Changes to a nanobody designed against MinC

The target was the septum site-determining protein MinC from Bacillota.

Target sequence: MHLRELRSNTPPGEEEGDDYPFGDMPGYSDTTLICRHLRSGQKVFCEGNLVILGDINPGAEVVAGGNIVVMGSLRGLAHAGAFGDETAIISAYRLSPTQLRIANHITRPPDGEVIVVSTPELARIRAGKVVIEKLKI

Starting nanobody, numbered sequentially along the chain: QLQLVESGGGLVQPGGSLRLSCEASGFSVSTNSLYWYRQAPGKQRELVAFILSNGTTGYADSVKGRFTISRDNAKNTVYLQMNSLRPEDTAIYYCAKPNDDPRNPEDYWGKGTPVTVSS

The two are predicted to dock like this:
């Protein structure tokens, strides 16, 4: 499965209405902030949203009931919407994971290729698939 | 080889209790995360509960307060204690181990143990 296969390419001014993809009220009241790197073997879970100021290295695993935001390089495993929330997102300053999971959907990088990631990105479910998009600010 | 064997399922009346077991072989439950999923007929498989290698547990809202996940490192087994069972808990329950090998992302799954909650 290829993390880069489906990216939004909507021209400016053709976007549909004021559809905020993150939702004003996503149903998660708690956000856990972690201010450190996660190394191989380290595992974290929170029921709500998870914000990490740091890198998630290969062999680390982060699981959230809600959304995951990594202000750093996400190179490990991340699982957002772990209990079935298909509206959950995963965002990273550099999104290069070993595996992404959103709800019950799993994606991984292609056949060991090194993917060059140059901009912040967002992963979410669209049409039943995990898609990677450039983060629109 | 890694194996997960679930047991403890069966027929129970609403309000009853069951304790599911997931016996692991080929790896240690003390240093690995283990997940319980369930799948009702015609439904997507859903994560019910998990225990991370550091002992942290998590639960779906639908079972929170009724189900408890635990582990016995000496028996290399993870348990799901299910109390106050409801008909909507009827499903096949699967134990799973996430595969953290980047070359092979497929999870390891047991064969499942069926749970039926009905009067």
């Amino acid at each position: 499965m290829h993390l880069r296969e489906l990216r939004s390419n909507t021209p400016p001014g053709e976007e549909e209405g004021d559809d905020y993809p993150f939702g004003d009220m996503p149903g998660y009241s708690d956000t856990t902030l972690i201010c450190r790197h996660l190394r191989s073997g380290q595992k974290v879970f929170c029921e709500g949203n998870l914000v990490i100021l740091g890198d998630i290295n290969p062999g680390a695993e982060v699981v959230a009931g809600g959304n995951i935001v990594v202000m750093g390089s996400l190179r490990g495993l991340a699982h957002a919407g772990a209990f079935g929330d298909e509206t959950a997102i995963i965002s990273a300053y550099r999104l290069s994971p070993t595996q992404l999971r959103i709800a019950n959907h799993i994606t991984r990088p292609p056949d060991g290729e090194v993917i060059v990631v140059s901009t912040p990105e967002l992963a979410r479910i669209r049409a039943g698939k995990v898609v990677i998009e450039k983060l629109k600010i | 080889q890694l194996q997960l064997v679930e047991s403890g399922g069966g027929l129970v009346q609403p309000g009853g209790s069951l304790r599911l077991s997931c016996e692991a072989s080929g790896f240690s439950v003390s240093t690995n995360s283990l997940y319980w999923y369930r799948q009702a007929p015609g439904k997507q498989r859903e994560l019910v509960a998990f225990i991370l290698s550091n002992g942290t547990t998590g639960y779906a809202d639908s079972v929170k307060g009724r189900f408890t996940i635990s582990r016995d490192n000496a028996k290399n087994t993870v348990y799901l204690q299910m109390n106050s069972l409801r008909p909507e808990d009827t499903a096949i329950y699967y134990c799973a181990k996430p595969n953290d090998d980047p070359r092979n992302p497929e999870d390891y799954w047991g064969k499942g143990t069926p749970v039926t909650v009905s009067s």

Every structure and binding outcome described here was predicted from modeled complexes of target and binder, not measured.

Mutant 1. S53Y/G58N was evaluated for its effect on binding, and the prediction was unfavorable relative to the parent sequence, here the starting nanobody. In the binder's CDR2, Ser53 had grazed target Gly41 and Lys43, while Gly58 had lightly touched target Phe45 and Phe83. The mutant could not be placed reliably on MinC. Both changes added bulk and may have crowded the interface, but their effects could not be separated.

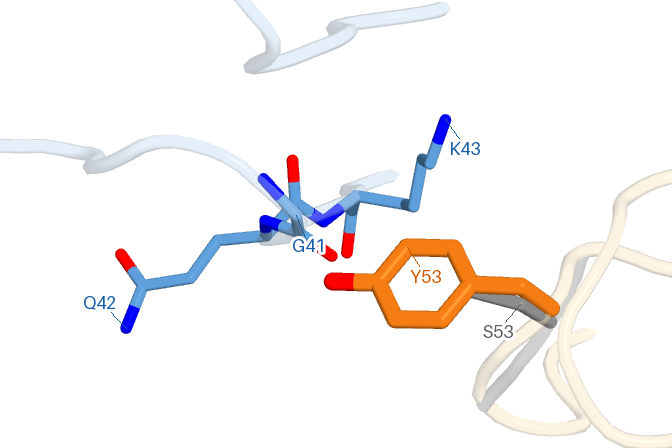
S53Y near target Gly41, Gln42 and Lys43, overlaid on the parent pose, with the old side chain gray, the new one orange and target residues blue. In every panel, a dashed line is a polar contact in that particular model; a bond that most other predictions lack is treated as absent in the text.

Mutant 2. Had G58V/P105L gone ahead, the parent sequence would have remained the better predicted binder. Pro105 in CDR3 had rested against target Arg108 and made a backbone hydrogen bond to target Gln99. Leucine removed the ring that constrained this backbone, while valine put a branched side chain at binder position 58, beside target Phe45 and Phe83. Either could have disturbed the fit, and no dependable complex emerged.

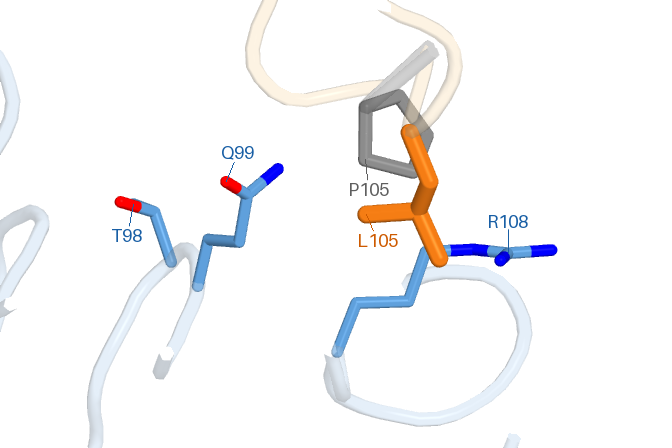
P105L overlaid on the parent pose, beside target Thr98, Gln99 and Arg108.

Mutant 3. With F50L/G58L, the nanobody ranked below the parent sequence in predicted binding. Phe50 in CDR2 had nestled against a hydrophobic patch formed by target Phe45, Val63 and Phe83. Leucine kept the nonpolar character but gave up the flat ring, and extra bulk at position 58 apparently offered no adequate substitute. The mutant's own contacts were uncertain.

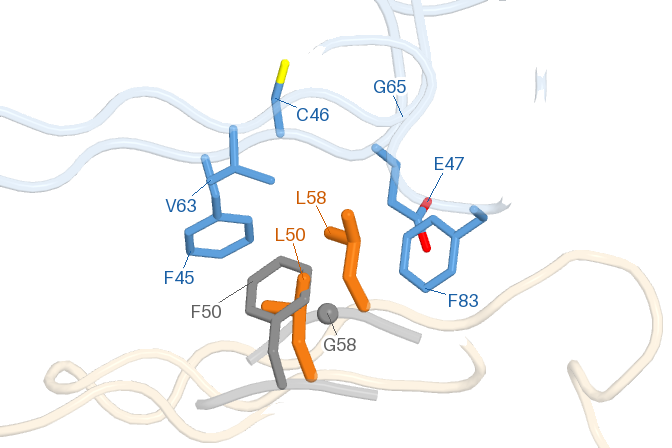
F50L/G58L with target residues including Phe45, Glu47, Val63 and Phe83.

Mutant 4. The binder carrying Y35F/Y59D had lower predicted affinity than the parent sequence. Tyr35 in CDR1 had hydrogen-bonded to target Glu61, and phenylalanine lacked the hydroxyl for that bond. Tyr59 in CDR2 had brushed target Phe83, an unpromising neighbor for a charged aspartate. Without a trustworthy model of the bound mutant, neither change could be singled out.

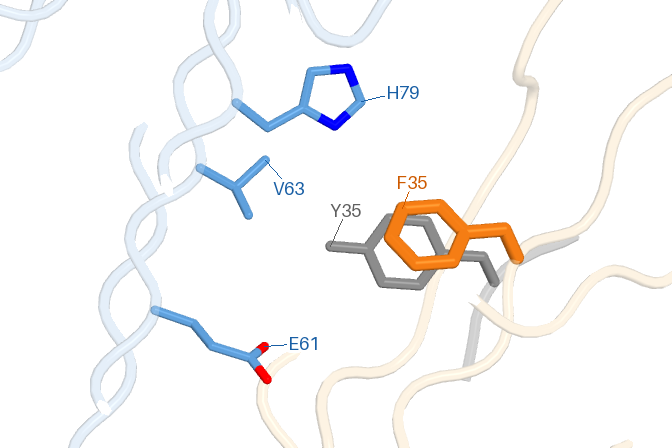
Y35F with target Glu61, Val63 and His79.

Mutant 5. S53Y/Y59M/P105L was assessed for binding, and the computed call was unfavorable. Binder Ser53 and Tyr59 had made only glancing contacts, whereas Pro105 had engaged target Gln99 and Arg108. The mutant's position on the target was unresolved. S53Y and P105L had each appeared in an earlier unfavorable mutant, but always with another change, so their individual costs remained unknown.

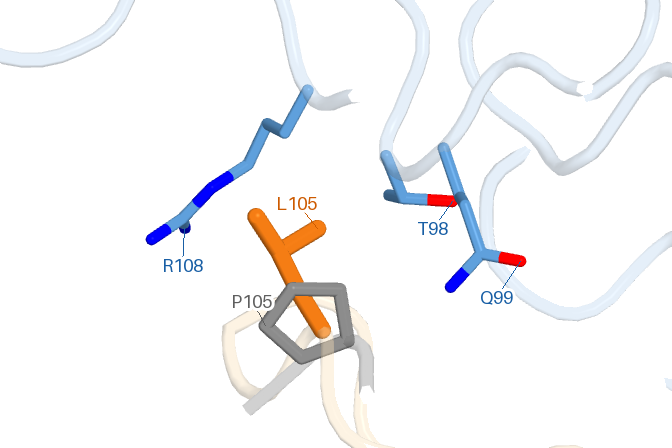
P105L with target Thr98, Gln99 and Arg108.

Mutant 6. If F50Y were adopted, the parent sequence was expected to remain the better binder. This lone change added just a hydroxyl to the ring that had lain against target Phe45, Val63 and Phe83, and no convincing binding mode was found. Burying a polar group without a hydrogen-bond partner is costly, which may explain why this patch favored phenylalanine.

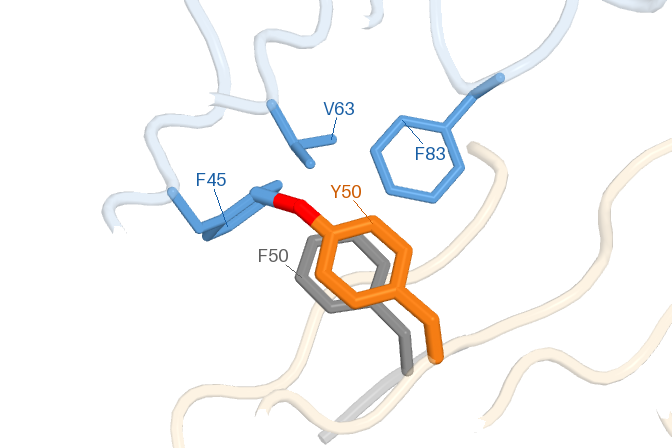
F50Y with target Phe45, Val63 and Phe83.

Mutant 7. With N54Y/P105Q, the nanobody was predicted to rank below the parent sequence as a binder. Asn54 in CDR2 had hydrogen-bonded to the backbone of target Lys43, a geometry that the much longer tyrosine probably could not reproduce. Glutamine also replaced the binder's rigid proline beside target Arg108. Both explanations stayed tentative because the new contacts could not be established.

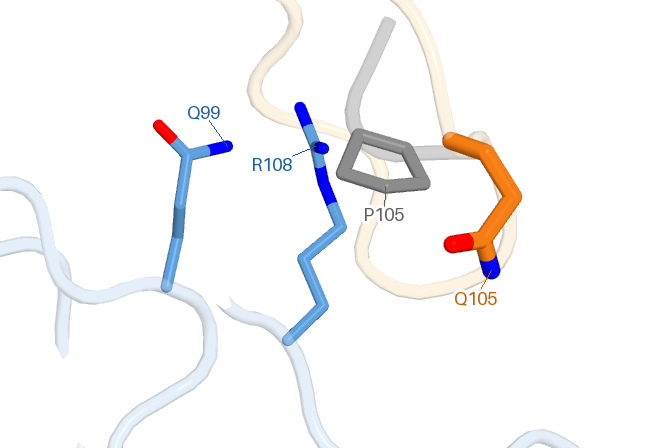
P105Q with target Gln99 and Arg108.

Mutant 8. G58M on the binder decreased predicted affinity relative to the parent sequence. Gly58 had only skimmed target Phe45 and Phe83, so it might have seemed to border a space worth filling. Yet methionine alone left the model without a clear bound arrangement. Glycine may have allowed CDR2 to approach those rings closely, a reading consistent with the earlier asparagine, valine and leucine mutants.

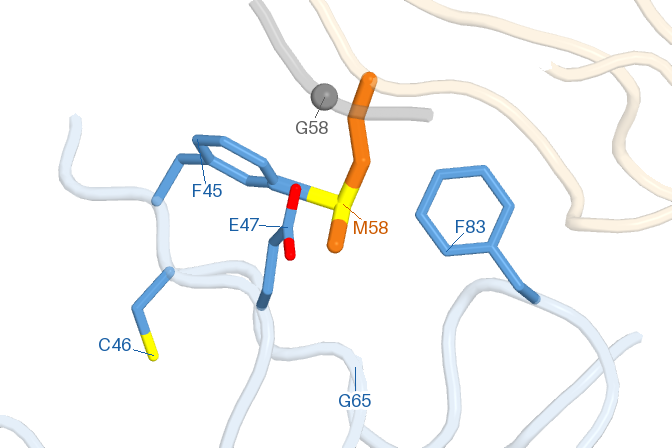
G58M with target residues including Phe45, Glu47 and Phe83.

Mutant 9. F50H/T57I/G58L was evaluated, and its predicted effect on binding was unfavorable. All three CDR2 positions had touched target Phe45, although Thr57 and Gly58 did so only lightly. Histidine made position 50 more polar and leucine enlarged position 58, plausibly repeating the difficulties of F50Y and G58M. The complex was poorly defined, and the contribution of T57I was unknown.

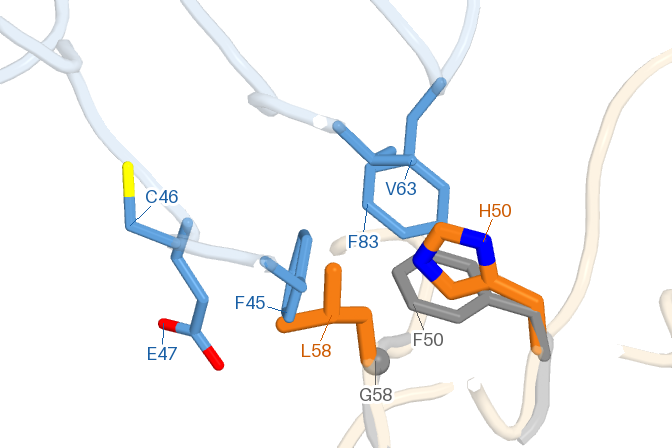
F50H/G58L overlaid on the parent pose, near target Phe45, Glu47, Val63 and Phe83.

Mutant 10. Had Y35F/S53T been kept, it would have given a weaker predicted binder than the parent sequence. The binder again lost the hydroxyl that had reached target Glu61, while threonine added a methyl group near target Gly41 and Lys43. The lost hydroxyl was a plausible cause, but Y35F was never tested alone, and this mutant had no reliable placement.

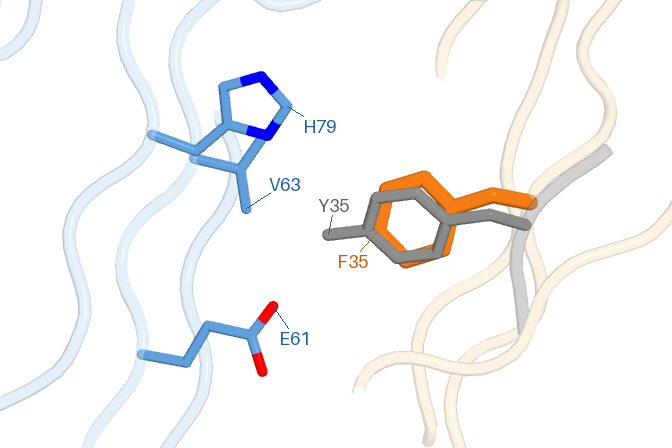
Y35F beside target Glu61, Val63 and His79.

Mutant 11. With L52I, the nanobody fell below the parent sequence in predicted binding. Leu52 in CDR2 had lain along target Lys43, Val44 and Phe45, whereas the contacts of Ile52 could not be assigned with confidence. Isoleucine has the same size but branches closer to the backbone, suggesting that shape mattered here beyond hydrophobicity.

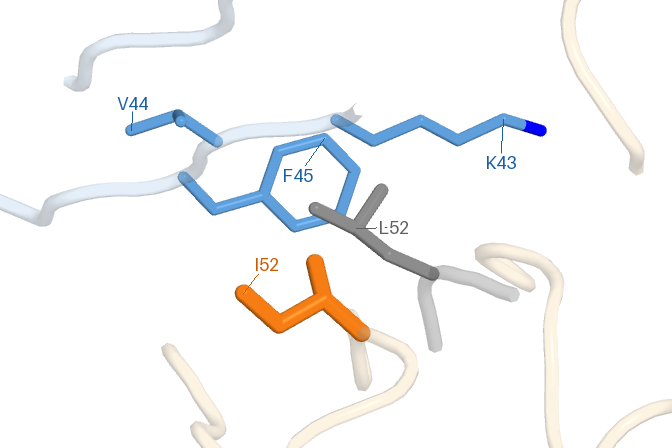
L52I with target Lys43, Val44 and Phe45.

Mutant 12. L34M/P98L on the binder increased predicted affinity relative to the parent sequence. Pro98 in CDR3 had scarcely reached target Glu61 and Arg101, but Leu98 settled against Arg101, whose side chain offers nonpolar surface as well as charge. Position 34 in CDR1 had no persistent target contact before or after. The new packing was a plausible explanation, although an indirect effect of Met34 remained possible. This mutant became the parent sequence.

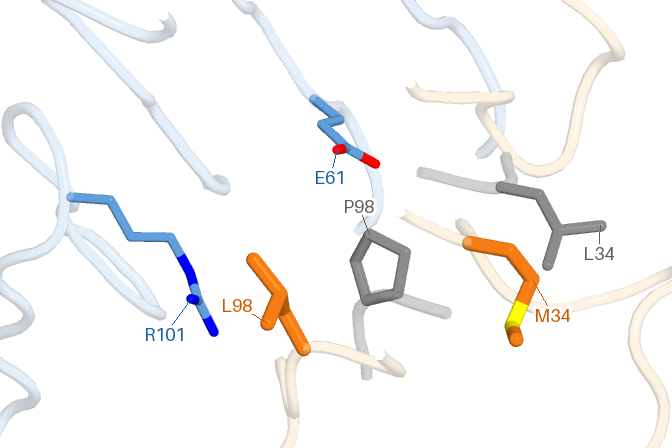
L34M/P98L with target Glu61 and Arg101.

Mutant 13. L52Y was assessed for its effect on binding, and the prediction was strongly unfavorable. In the current parent sequence, Leu52 had leaned against target Lys43. With tyrosine, no credible bound arrangement emerged. Taken with L52I, this suggested a site fitted closely to leucine, tolerating neither different branching nor a large ring.

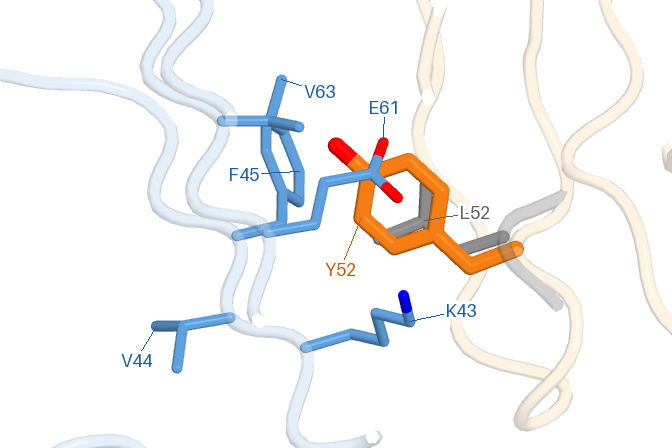
L52Y overlaid on the parent pose, near target Lys43, Val44, Phe45, Glu61 and Val63.

Mutant 14. If N99S went ahead, the parent sequence was predicted to be outperformed by a wide margin. Ser99 in CDR3 kept the backbone hydrogen bonds that Asn99 had made to target Gln99 and Arg101, and added a side-chain bond to Gln99. The shorter side chain probably fitted better against this target strand. The gain came despite the loss of the bond between binder Tyr35 and target Glu61. N99S was carried into the parent sequence.

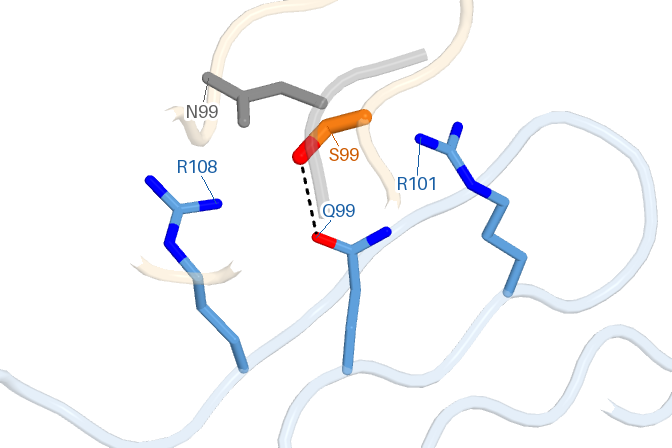
N99S with target Gln99, Arg101 and Arg108.

Mutant 15. With N32S/L98I, the nanobody ranked far below the parent sequence in predicted binding. Position 32 in CDR1 made no lasting target contact in either form, and Ile98 still lay against target Arg101. Binder Ser99 lost its side-chain bond to target Gln99, while binder Tyr35 regained its bond to target Glu61. This exchange did not readily explain so large a drop, and the mutant was set aside.

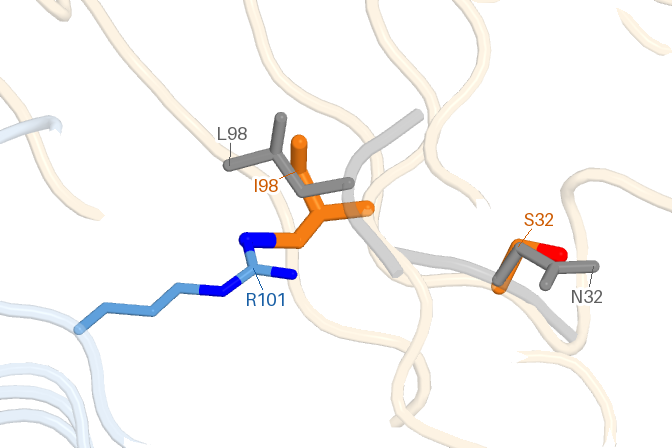
N32S/L98I with target Arg101.

Mutant 16. The binder carrying S28T/L98I/R103G had higher predicted affinity than the parent sequence. Ile98 met target Ile106, a natural hydrophobic partner, where Leu98 had met target Arg101. Binder Tyr35 gained a hydrogen bond to Arg101, and binder Asp107 moved its salt bridge from Arg101 to target Arg108. Binder Ser99 gained a backbone bond to Arg108 but lost its side-chain bond to target Gln99, which was evidently dispensable. Positions 28 in CDR1 and 103 in CDR3 had no stable target contact before or after, although glycine may have helped CDR3 rearrange. No change could take sole credit, and all three were kept.

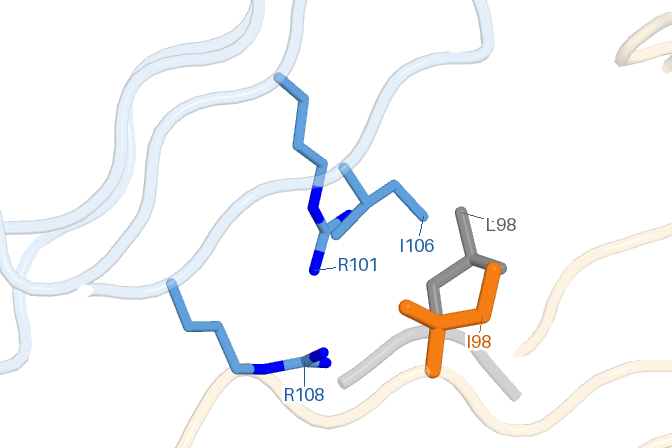
L98I with target Arg101, Ile106 and Arg108.

Mutant 16 was the best design overall, differing from the start by S28T/L34M/P98I/N99S/R103G. Its predicted binding was far better than that of the starting nanobody, and its interface was modeled with moderate confidence.

Final sequence: QLQLVESGGGLVQPGGSLRLSCEASGFTVSTNSMYWYRQAPGKQRELVAFILSNGTTGYADSVKGRFTISRDNAKNTVYLQMNSLRPEDTAIYYCAKISDDPGNPEDYWGKGTPVTVSS

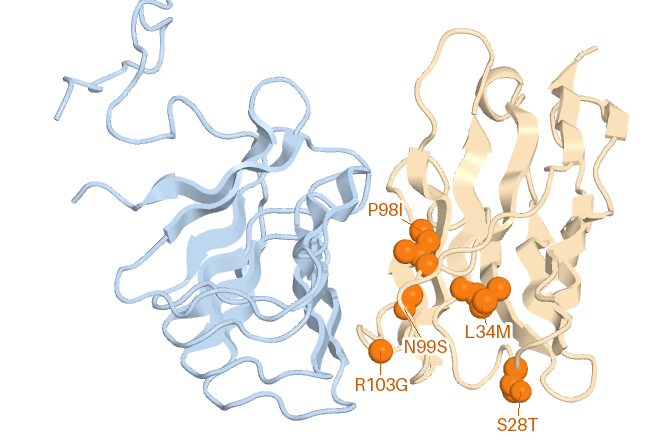
The final complex, with the target pale blue, the binder pale orange and side chains that differ from the start as orange spheres.

The predictions favored a binder that covered target Phe45, Val63 and Phe83 with well-fitted nonpolar groups: Phe50, supported at Phe83 by framework Leu47 and Ala60. Nearby, they favored glycine at binder position 58, Leu52 against target Lys43, and Asn54 bonded to that lysine's backbone. Binder Arg45 made a backbone bond to target Asn104, and binder Lys64 and Asp100 formed salt bridges with target Glu47 and Lys43, respectively. Those three binder positions were never varied, and Asp100 also sat near the like charge of target Glu61.

In CDR3, the predictions favored an aliphatic side chain at position 98, with the merit of isoleucine depending on the accompanying changes, and a small serine at 99 whose backbone bonded to target Gln99, Arg101 and Arg108. Binder Tyr35 and Asp107 supplied polar partners for those arginines, and binder Pro102 rested against target Thr98. The clearest things to avoid were added polarity at binder position 50, bulk at 58, and isoleucine or tyrosine at 52. Replacing binder Tyr35, Ser53, Asn54, Thr57, Tyr59 or Pro105 was also disfavored, but that evidence came only from combined changes.